Design review of an antibody Fv against an Enterobacterales transcriptional regulator

Target, a transcriptional regulator from Enterobacterales, possibly a single domain (residues unprefixed): MKLTTHKELHDKWMKDPEYRAAYEEETRKERLQETLQQWREHAGLTRQEIAKIMGVNASTVSRMESNVDKASINTLARYAKACGVENPIIAL

Starting Fv (heavy chain H: and light chain L:, each numbered sequentially): VH: QVQLVESGGNVVQPGRSLRLSCTASGFPFGMYNAHWVRQAPDKGLEWVAIIIKGWGFTFYADSVKGRFTISRDNSKDTLYLQMNSLRAEDTAVYYCAKIEKTLGESRAYDVWGQGTTVTVSS VL: DIQMTQSPSTLSASVGDRVTITCRASQSEDRYLAWYQQKPGKAPKLLIYKASNLASGVPSRFSGSGSGTEFTLTISGLQPDDFATYYCQQYDEDRTFGQGTKVEIK

Here is the predicted structure of the unmutated complex.
């Protein structure tokens, strides 16, 4: 029985330009999601509390957190401000 | 040395008002959100209100909205809860609490006061 | 509002037992769940945050797990100090506590 490691499969697929581009896009989305999560955790606020500060519904906040890579810089700035982060930094 | 101490609990009739205080010591009170949480004698815990550091936004549980007002005086390291139009269901031990500001990993209550008892009865 | 339902309401156990308390949320996606211990006349004490992270100074016999709508607190090797009431709390969508589980000596 031959086992292929996760690294061996990953390295193989990363040679495909379309797979690589999709992988890199998903990785950036995950980093952004983690960043927003850390901001909210830093604030110690629930989704409903963030939504009220932003002047939107909690469902709007939930959709933005799920689709963070589609958010405008203005939207990200408003979310960061609601979380009490004065100089937000995003690593992409 | 981090401490929260509540006061102002009393026995009152329905429809009356009370003001609770919570004095903080051992930490920079103004740098933290502050909360009131209550516990009825035959029920579990219920979050009541929060006041946000800095901007001072306030939020309330639906059960107290319009009747209770949370406020703070950072120069005295004191949190307040003004309770108007008290009802029997407001009978509880009232705690002030804060959430530890960690590396974004915890938003749970790590410091609680000893509680102050409010009894609303005829 | 999110509802948190704990089971059982009361649990009798002996020192050395393994006990499990369940907390069920009315809405999914919560990994922001805490467990508190409370003894009579005392304020609650934080045990677990973010479903599975042990709070500072809490013995390793306490552990938490779960995701979505179901979360558990497990005490492996119950000690005399562990007879208390336990509460779960979600803090993702709003701030809602379970109704509590009392752990009594058998």
């Amino acid at each position: 029985m031959k086992l292929t490691t996760h690294k061996e499969l990953h390295d193989k697929w990363m040679k495909d330009p379309e797979y690589r581009a999709a992988y890199e896009e998903e990785t950036r989305k995950e980093r952004l999601q983690e960043t927003l999560q850390q901001w909210r955790e830093h604030a110690g606020l629930t989704r409903q509390e963030i939504a009220k500060i932003m002047g939107v519904n909690a469902s709007t906040v939930s959709r933005m957190e799920s689709n963070v890579d589609k958010a405008s810089i203005n939207t990200l700035a408003r979310y960061a401000k609601a979380c009490g982060v004065e100089n937000p930094i995003i690593a992409l | 040395q981090v401490q929260l101490v509540e006061s102002g609990g009393n026995v009152v009739q329905p429809g009356r008002s009370l003001r609770l205080s919570c004095t903080a010591s051992g930490f920079p009170f103004g740098m933290y959100n502050a909360h009131w949480v209550r516990q009825a004698p035959d029920k579990g815990l219920e979050w009541v209100a929060i006041i946000i550091k800095g901007w001072g936004f306030t939020f309330y549980a639906d059960s107290v909205k319009g009747r209770f007002t949370i406020s703070r005086d950072n120069s005295k390291d004191t949190l307040y809860l003004q309770m108007n139009s008290l009802r029997a269901e407001d009978t509880a031990v009232y705690y002030c609490a804060k959430i530890e500001k960690t590396l974004g990993e915890s938003r749970a209550y790590d410091v609680w006061g000893q509680g102050t008892t409010v009894t609303v009865s005829s | 509002d999110i509802q948190m339902t704990q089971s059982p309401s009361t649990l009798s156990a002996s020192v050395g037992d393994r006990v499990t308390i369940t907390c069920r949320a009315s809405q999914s996606e919560d990994r922001y769940l805490a467990w508190y211990q409370q003894k009579p006349g005392k304020a609650p004490k934080l045990l677990i945050y973010k479903a599975s992270n042990l709070a500072s100074g809490v013995p390793s016999r306490f552990s938490g797990s779960g995701s979505g709508t179901e979360f558990t607190l497990t005490i492996s090797g119950l000690q005399p100090d562990d007879f208390a009431t336990y509460y779960c709390q979600q803090y993702d969508e709003d701030r809602t506590f379970g109704q509590g589980t009392k752990v009594e000596i058998k």

All structures and binding outcomes below are computer predictions rather than measurements.

The first step was L:Y91F, which was predicted to bind worse than the reference, at this point the starting design. L:Y91, in CDR-L3, had only grazed the target's R40 and T46. The mutation removed just a hydroxyl, yet the mutant could not be placed reliably on the target. Such light contacts did not explain the loss.

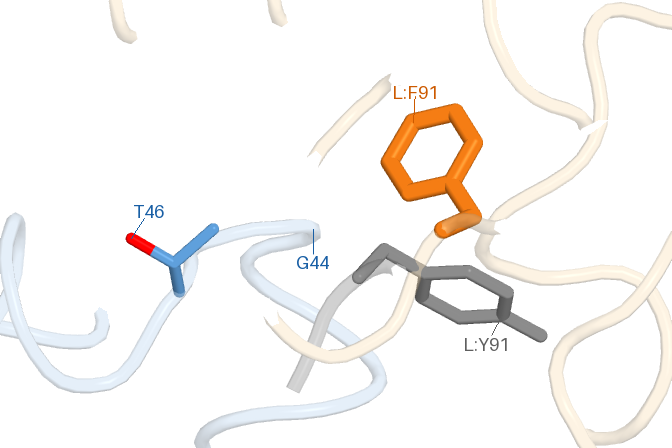
L:Y91F beside G44 and T46, with the old side chain in gray, the new one in orange and target residues in blue. Here and below, any dashes link polar atoms that lie close in one sampled model; the text goes by what most predictions agree on, which may be fewer bonds.

For H:W55E + H:E100L + L:E29V + L:A55Q, predicted affinity fell far below the reference, and the binding mode was uncertain. Only H:W55, in CDR-H2, had made steady contact, lying against I53, K81 and A82. Putting a charge in place of a large ring on that mostly nonpolar surface was a plausible cause, though it was not tested alone.

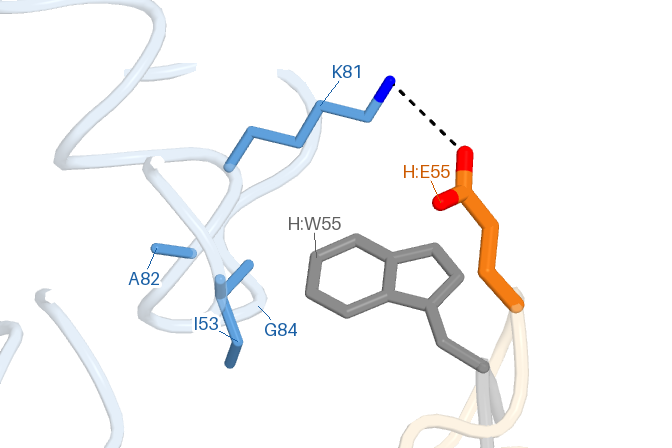
H:W55E near target residues I53, K81 and A82.

The H:S106F mutant looked like an improvement in the model and became the reference. In CDR-H3, the serine had merely brushed E41, whereas the phenylalanine rested against E41, G44 and L45, where a target helix runs into a loop. Covering that surface probably outweighed the loss of a hydrogen bond between L:R31 and Q37.

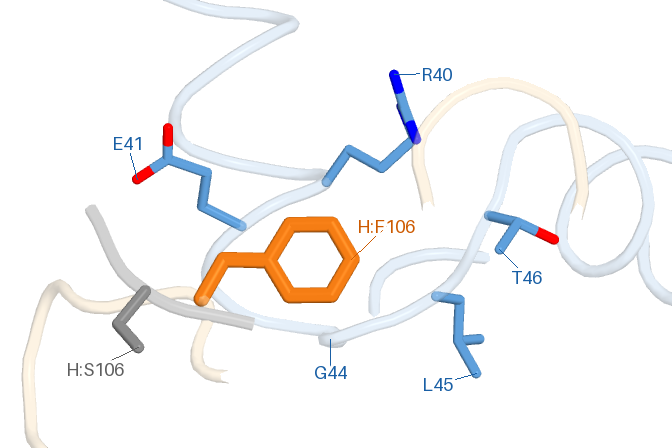
H:S106F near target residues E41, G44 and L45.

Against the new reference, H:F59N + L:Y91E + L:D94Q + L:R95K was predicted to bind far worse, with no dependable placement. H:F59 had lain against E49, while L:Y91 and L:D94 had been at the fringe of T46. L:R95 had hydrogen-bonded to the G44 backbone, leaned on T46 and formed a salt bridge with E49. Both chains' contacts with E49 were thus altered at once, and no single mutation could be blamed.

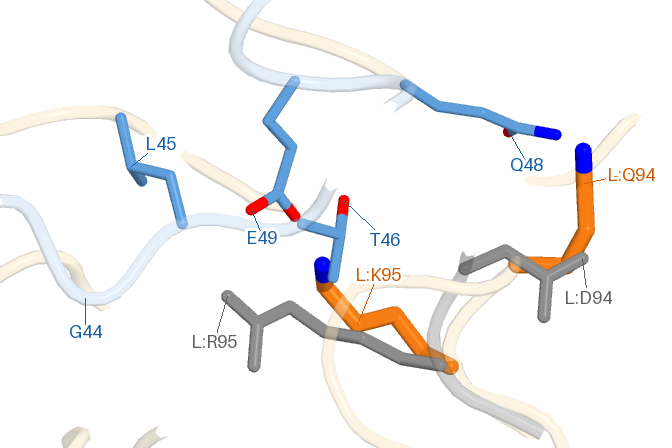
L:R95K and L:D94Q near target residues G44, T46, Q48 and E49, with the variant laid onto the earlier design's pose.

With L:D94S alone, computed affinity diminished. The CDR-L3 aspartate had lightly touched T46 and Q48, and the shorter, neutral serine reached only T46. Losing Q48 may have mattered, but that faint contact was thin evidence.

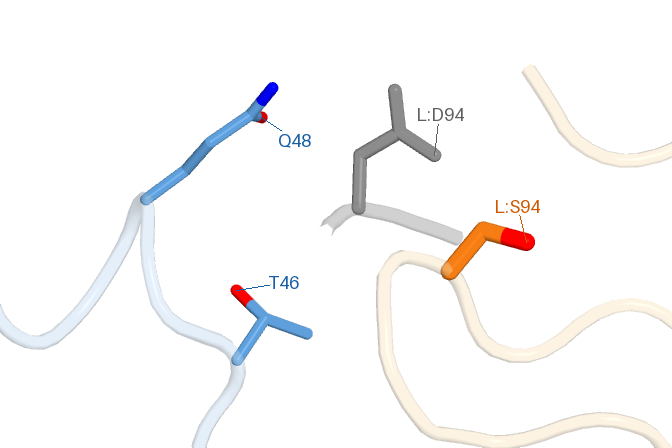
L:D94S beside target residues T46 and Q48.

The H:F57S + H:F106W + L:R31I + L:Y32M mutant looked like a long step backward in the prediction, which settled on no clear complex. In CDR-L1, L:R31 had formed a salt bridge with E41, and L:Y32 had hydrogen-bonded to Q37 and E41. Isoleucine and methionine could not reproduce those polar bonds. The step also removed the H:F57 ring from I53 and enlarged the ring beside G44 and L45, so several causes were possible.

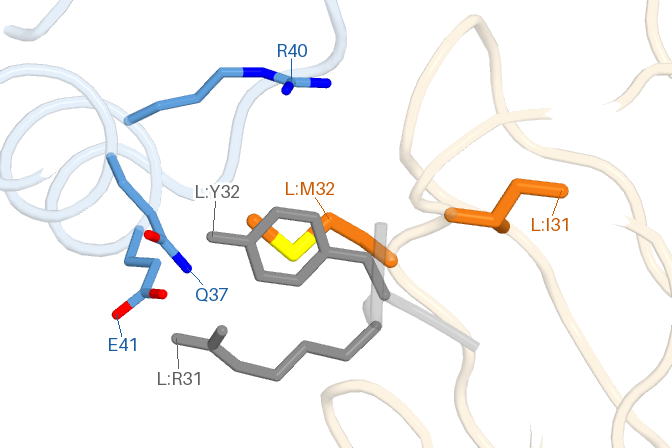
L:Y32M and L:R31I near target residues Q37, R40 and E41.

Compared with the reference, H:E105Q + L:E93W was expected to bind better, and both mutations were carried forward. L:W93 gave up the glutamate's salt bridge to R47 but spread over R47, A58 and S62. Its backbone kept the hydrogen bond with the Q48 backbone and added one to T46, while L:D30 picked up a salt bridge with R47. H:Q105 only skimmed E41, as the glutamate had, although removing a negative charge there might also have helped. Their contributions were not separated.

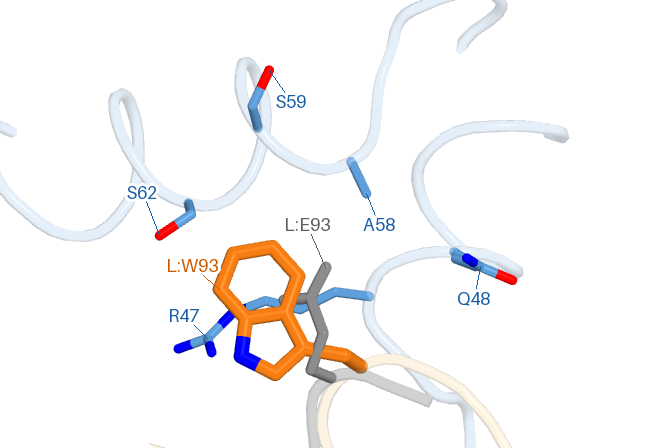
L:E93W near target residues R47, Q48, A58 and S62.

Predicted affinity for L:W93T + L:D94S dropped sharply. Threonine kept the backbone bonds to T46 and Q48 but lost the ring's contacts with R47, A58 and S62. L:D94 had by now settled against Q48, which serine hardly reached. Shrinking both neighbours probably left too little surface in contact, despite a new hydrogen bond from H:N33 to the A43 backbone.

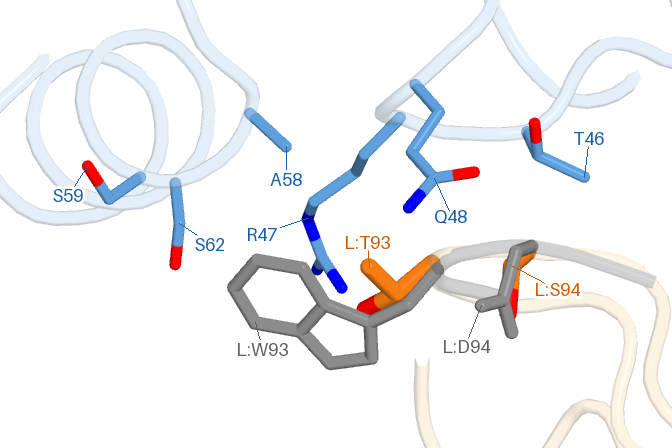
L:W93T and L:D94S near target residues T46, R47, Q48, A58 and S62.

The L:R95K mutant looked like a major setback in the model. Lysine preserved the contact with T46 and the salt bridge with E49, but lost the hydrogen bond to the G44 backbone. The H:N33 bond to A43 appeared again without compensating. Positive charge alone was apparently insufficient, perhaps because arginine's broad guanidinium group could reach both G44 and E49.

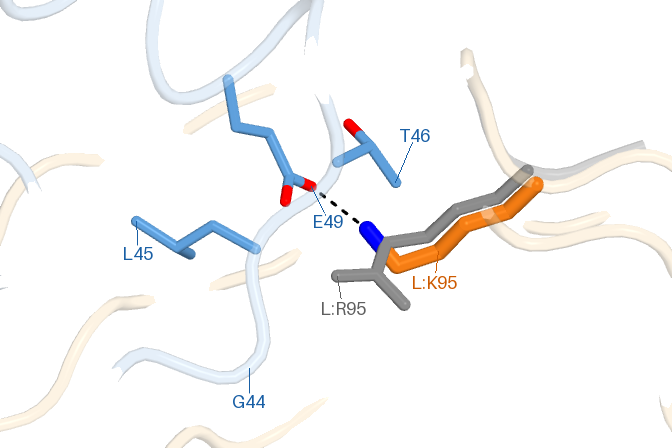
L:R95K near target residues G44, T46 and E49.

Versus the reference, L:W93T by itself was predicted to bind worse. The backbone bond with Q48 survived, but the bond to T46 and the contacts with R47, A58 and S62 went, suggesting that the ring was useful in this background. The loss was smaller than when L:D94S accompanied it, consistent with a separate cost for that serine.

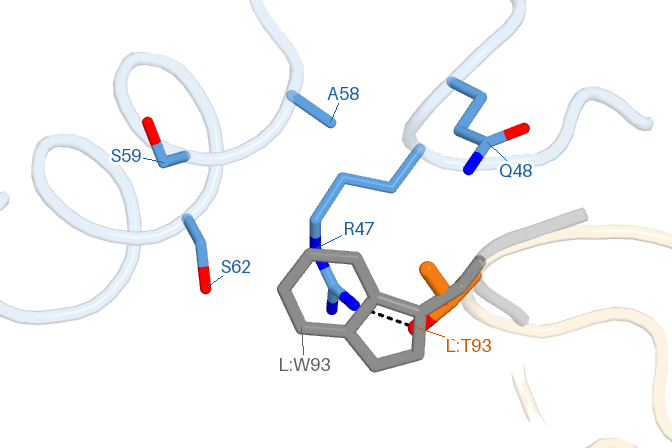
L:W93T near target residues R47, Q48, A58 and S62.

For H:F57L + L:D94S, modelled affinity was below the reference. Leucine still met I53, as the CDR-H2 phenylalanine had, while serine again loosened the contact with Q48. The H:N33 bond to A43 returned. Since L:D94S had already been unfavorable alone, the leucine's own effect remained unclear.

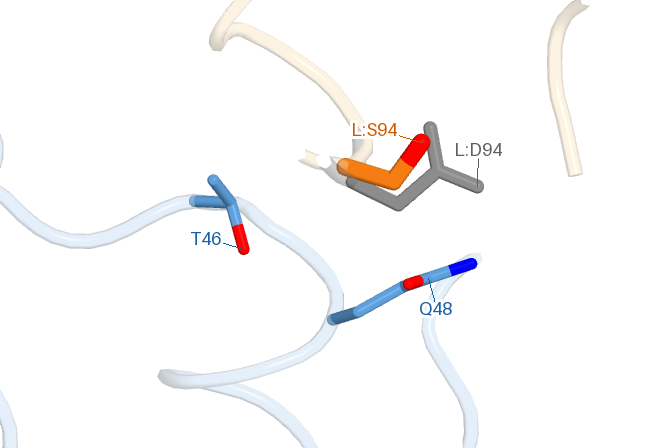
L:D94S beside target residues T46 and Q48.

The H:G104N mutant looked like a wash in the prediction, and the reference stayed unchanged. This CDR-H3 glycine had brushed E41 and H42, and asparagine brushed only E41. The position seemed to have room for a small polar side chain without offering it a useful partner.

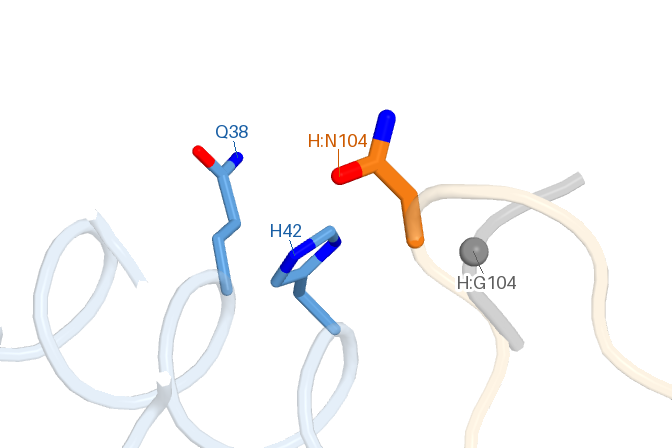
H:G104N near target residues Q38 and H42.

Relative to the reference, H:I52R + L:D30K was expected to bind far worse, and its position on the target was unresolved. H:I52, in CDR-H2, had sat against L45, a poor setting for a long charged side chain. L:D30 had paired with R47, so lysine replaced an attraction with a possible repulsion. Either change could have contributed.

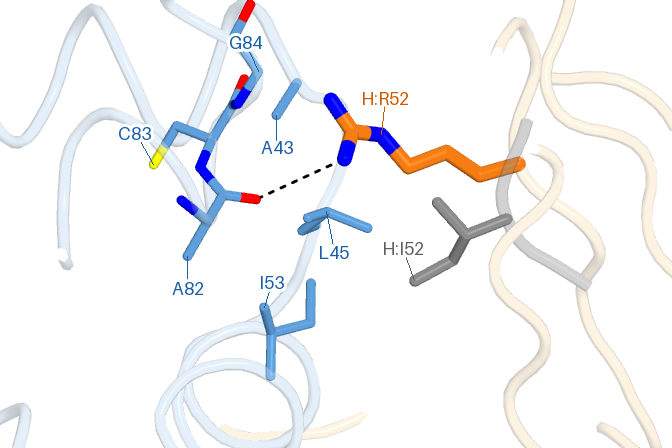
H:I52R near target residues L45, I53 and A82.

Computed affinity for H:I52M + L:K50T + L:D94N + L:R95Y fell steeply, again without a trustworthy pose. Threonine could not keep the CDR-L2 salt bridge from L:K50 to E41, nor tyrosine the one from L:R95 to E49. The residues facing L45 and Q48 changed too. Given the result with L:R95K, losing that arginine was a likely contributor.

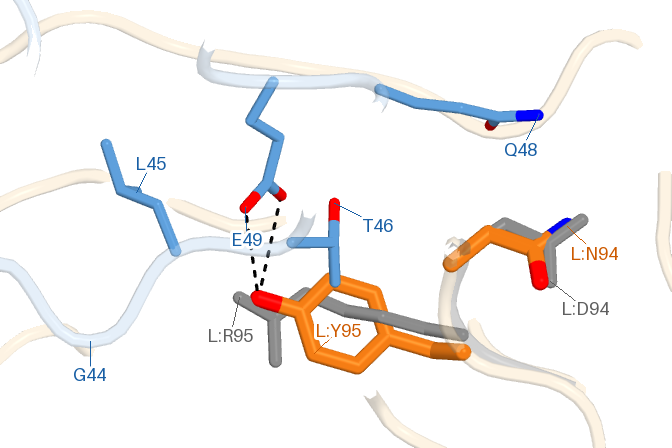
L:R95Y and L:D94N near target residues G44, T46, Q48 and E49.

The H:G104P + L:W93Y mutant looked much weaker in the model. Tyrosine lay against Q48 and A58 and kept the backbone bond with Q48, but lost R47, S62 and the bond to T46. Proline made no steady contact and may have constrained CDR-H3 where glycine had been flexible. Added contacts from H:N33 to A43 and from L:Y32 to Q37 did not make up the difference.

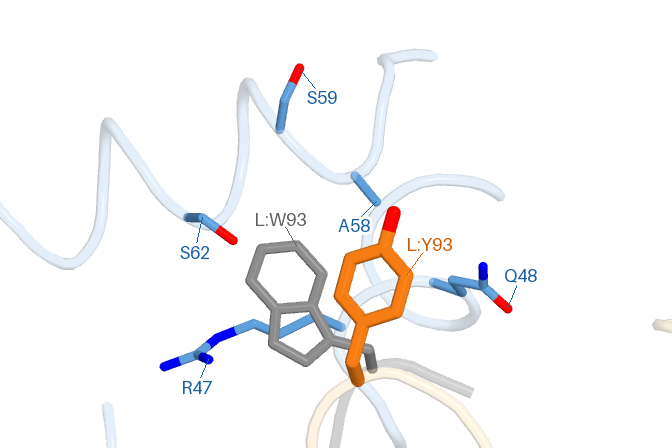
L:W93Y near target residues R47, Q48, A58 and S62.

Versus the reference, H:G30S + H:T58D + L:D30R + L:W93T was predicted to bind better, and all were kept. L:R30 traded the aspartate's salt bridge with R47 for one with E65, despite sitting near the like charges of R40 and R47. L:T93 lost the ring's contacts but hydrogen-bonded to R47 and retained the backbone bonds to T46 and Q48. H:S30 had no steady contact, and H:D58, like the threonine before it, only grazed K52. Because L:W93T alone had been unfavorable, the gain evidently depended on its companions. The E65 bridge was a plausible source but was not isolated.

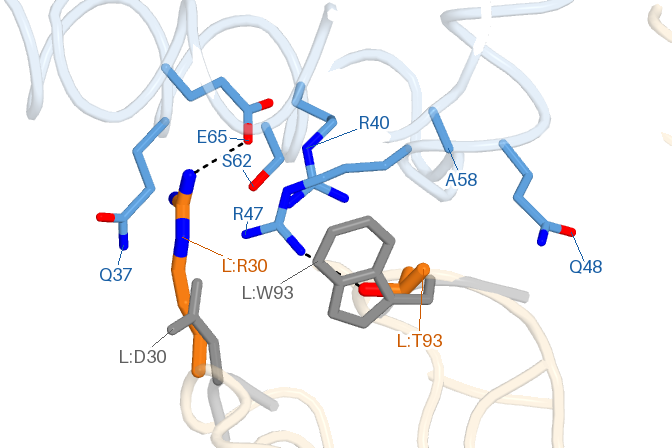
L:W93T and L:D30R near target residues R40, R47, Q48 and E65.

That design was the best overall, predicted to bind far better than the start, with moderate confidence in its interface. It differed from the start by H:G30S + H:T58D + H:E105Q + H:S106F + L:D30R + L:E93T.

Final Fv: VH: QVQLVESGGNVVQPGRSLRLSCTASGFPFSMYNAHWVRQAPDKGLEWVAIIIKGWGFDFYADSVKGRFTISRDNSKDTLYLQMNSLRAEDTAVYYCAKIEKTLGQFRAYDVWGQGTTVTVSS VL: DIQMTQSPSTLSASVGDRVTITCRASQSERRYLAWYQQKPGKAPKLLIYKASNLASGVPSRFSGSGSGTEFTLTISGLQPDDFATYYCQQYDTDRTFGQGTKVEIK

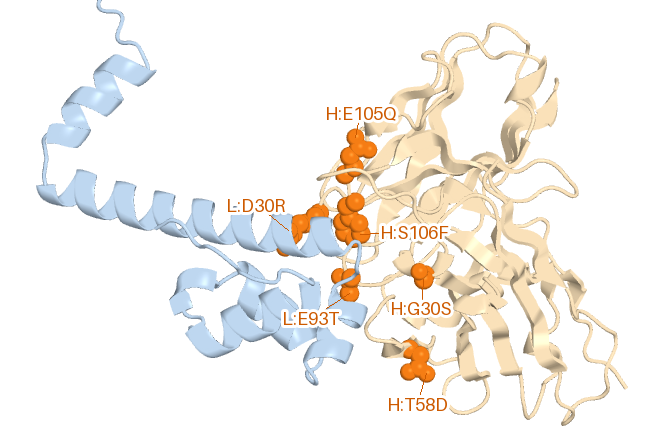
The final complex, with the target in pale blue, the binder in pale orange and side chains that differ from the start as orange spheres.

Overall, the predictions favored a binder with polar light-chain contacts along the target's G44 to E49 stretch and nonpolar heavy-chain contacts beside it. The clearest single-mutation evidence supported arginine at L:95, spanning G44 and E49, and phenylalanine at H:106, covering E41, G44 and L45. The best design also kept aliphatic H:I50 and H:I52 and aromatic H:W55, H:F57 and H:F59 over L45, E49, I53 and K81, though none was tested alone. L:Y32 supplied hydrogen bonds to Q37 and E41, L:K50 a positive charge for E41, and L:D92 a negative charge for R40 and R47.

At L:93, the backbone bond to Q48 persisted across side chains. Tryptophan was preferred to threonine in direct comparison, and threonine was favored only in the combination that included L:R30 reaching E65. The predictions argued against lysine at L:95, serine at L:94 and phenylalanine at L:91. Less directly, they discouraged placing charges on the nonpolar surface around L45 and I53 or stripping away the polar partners of E41.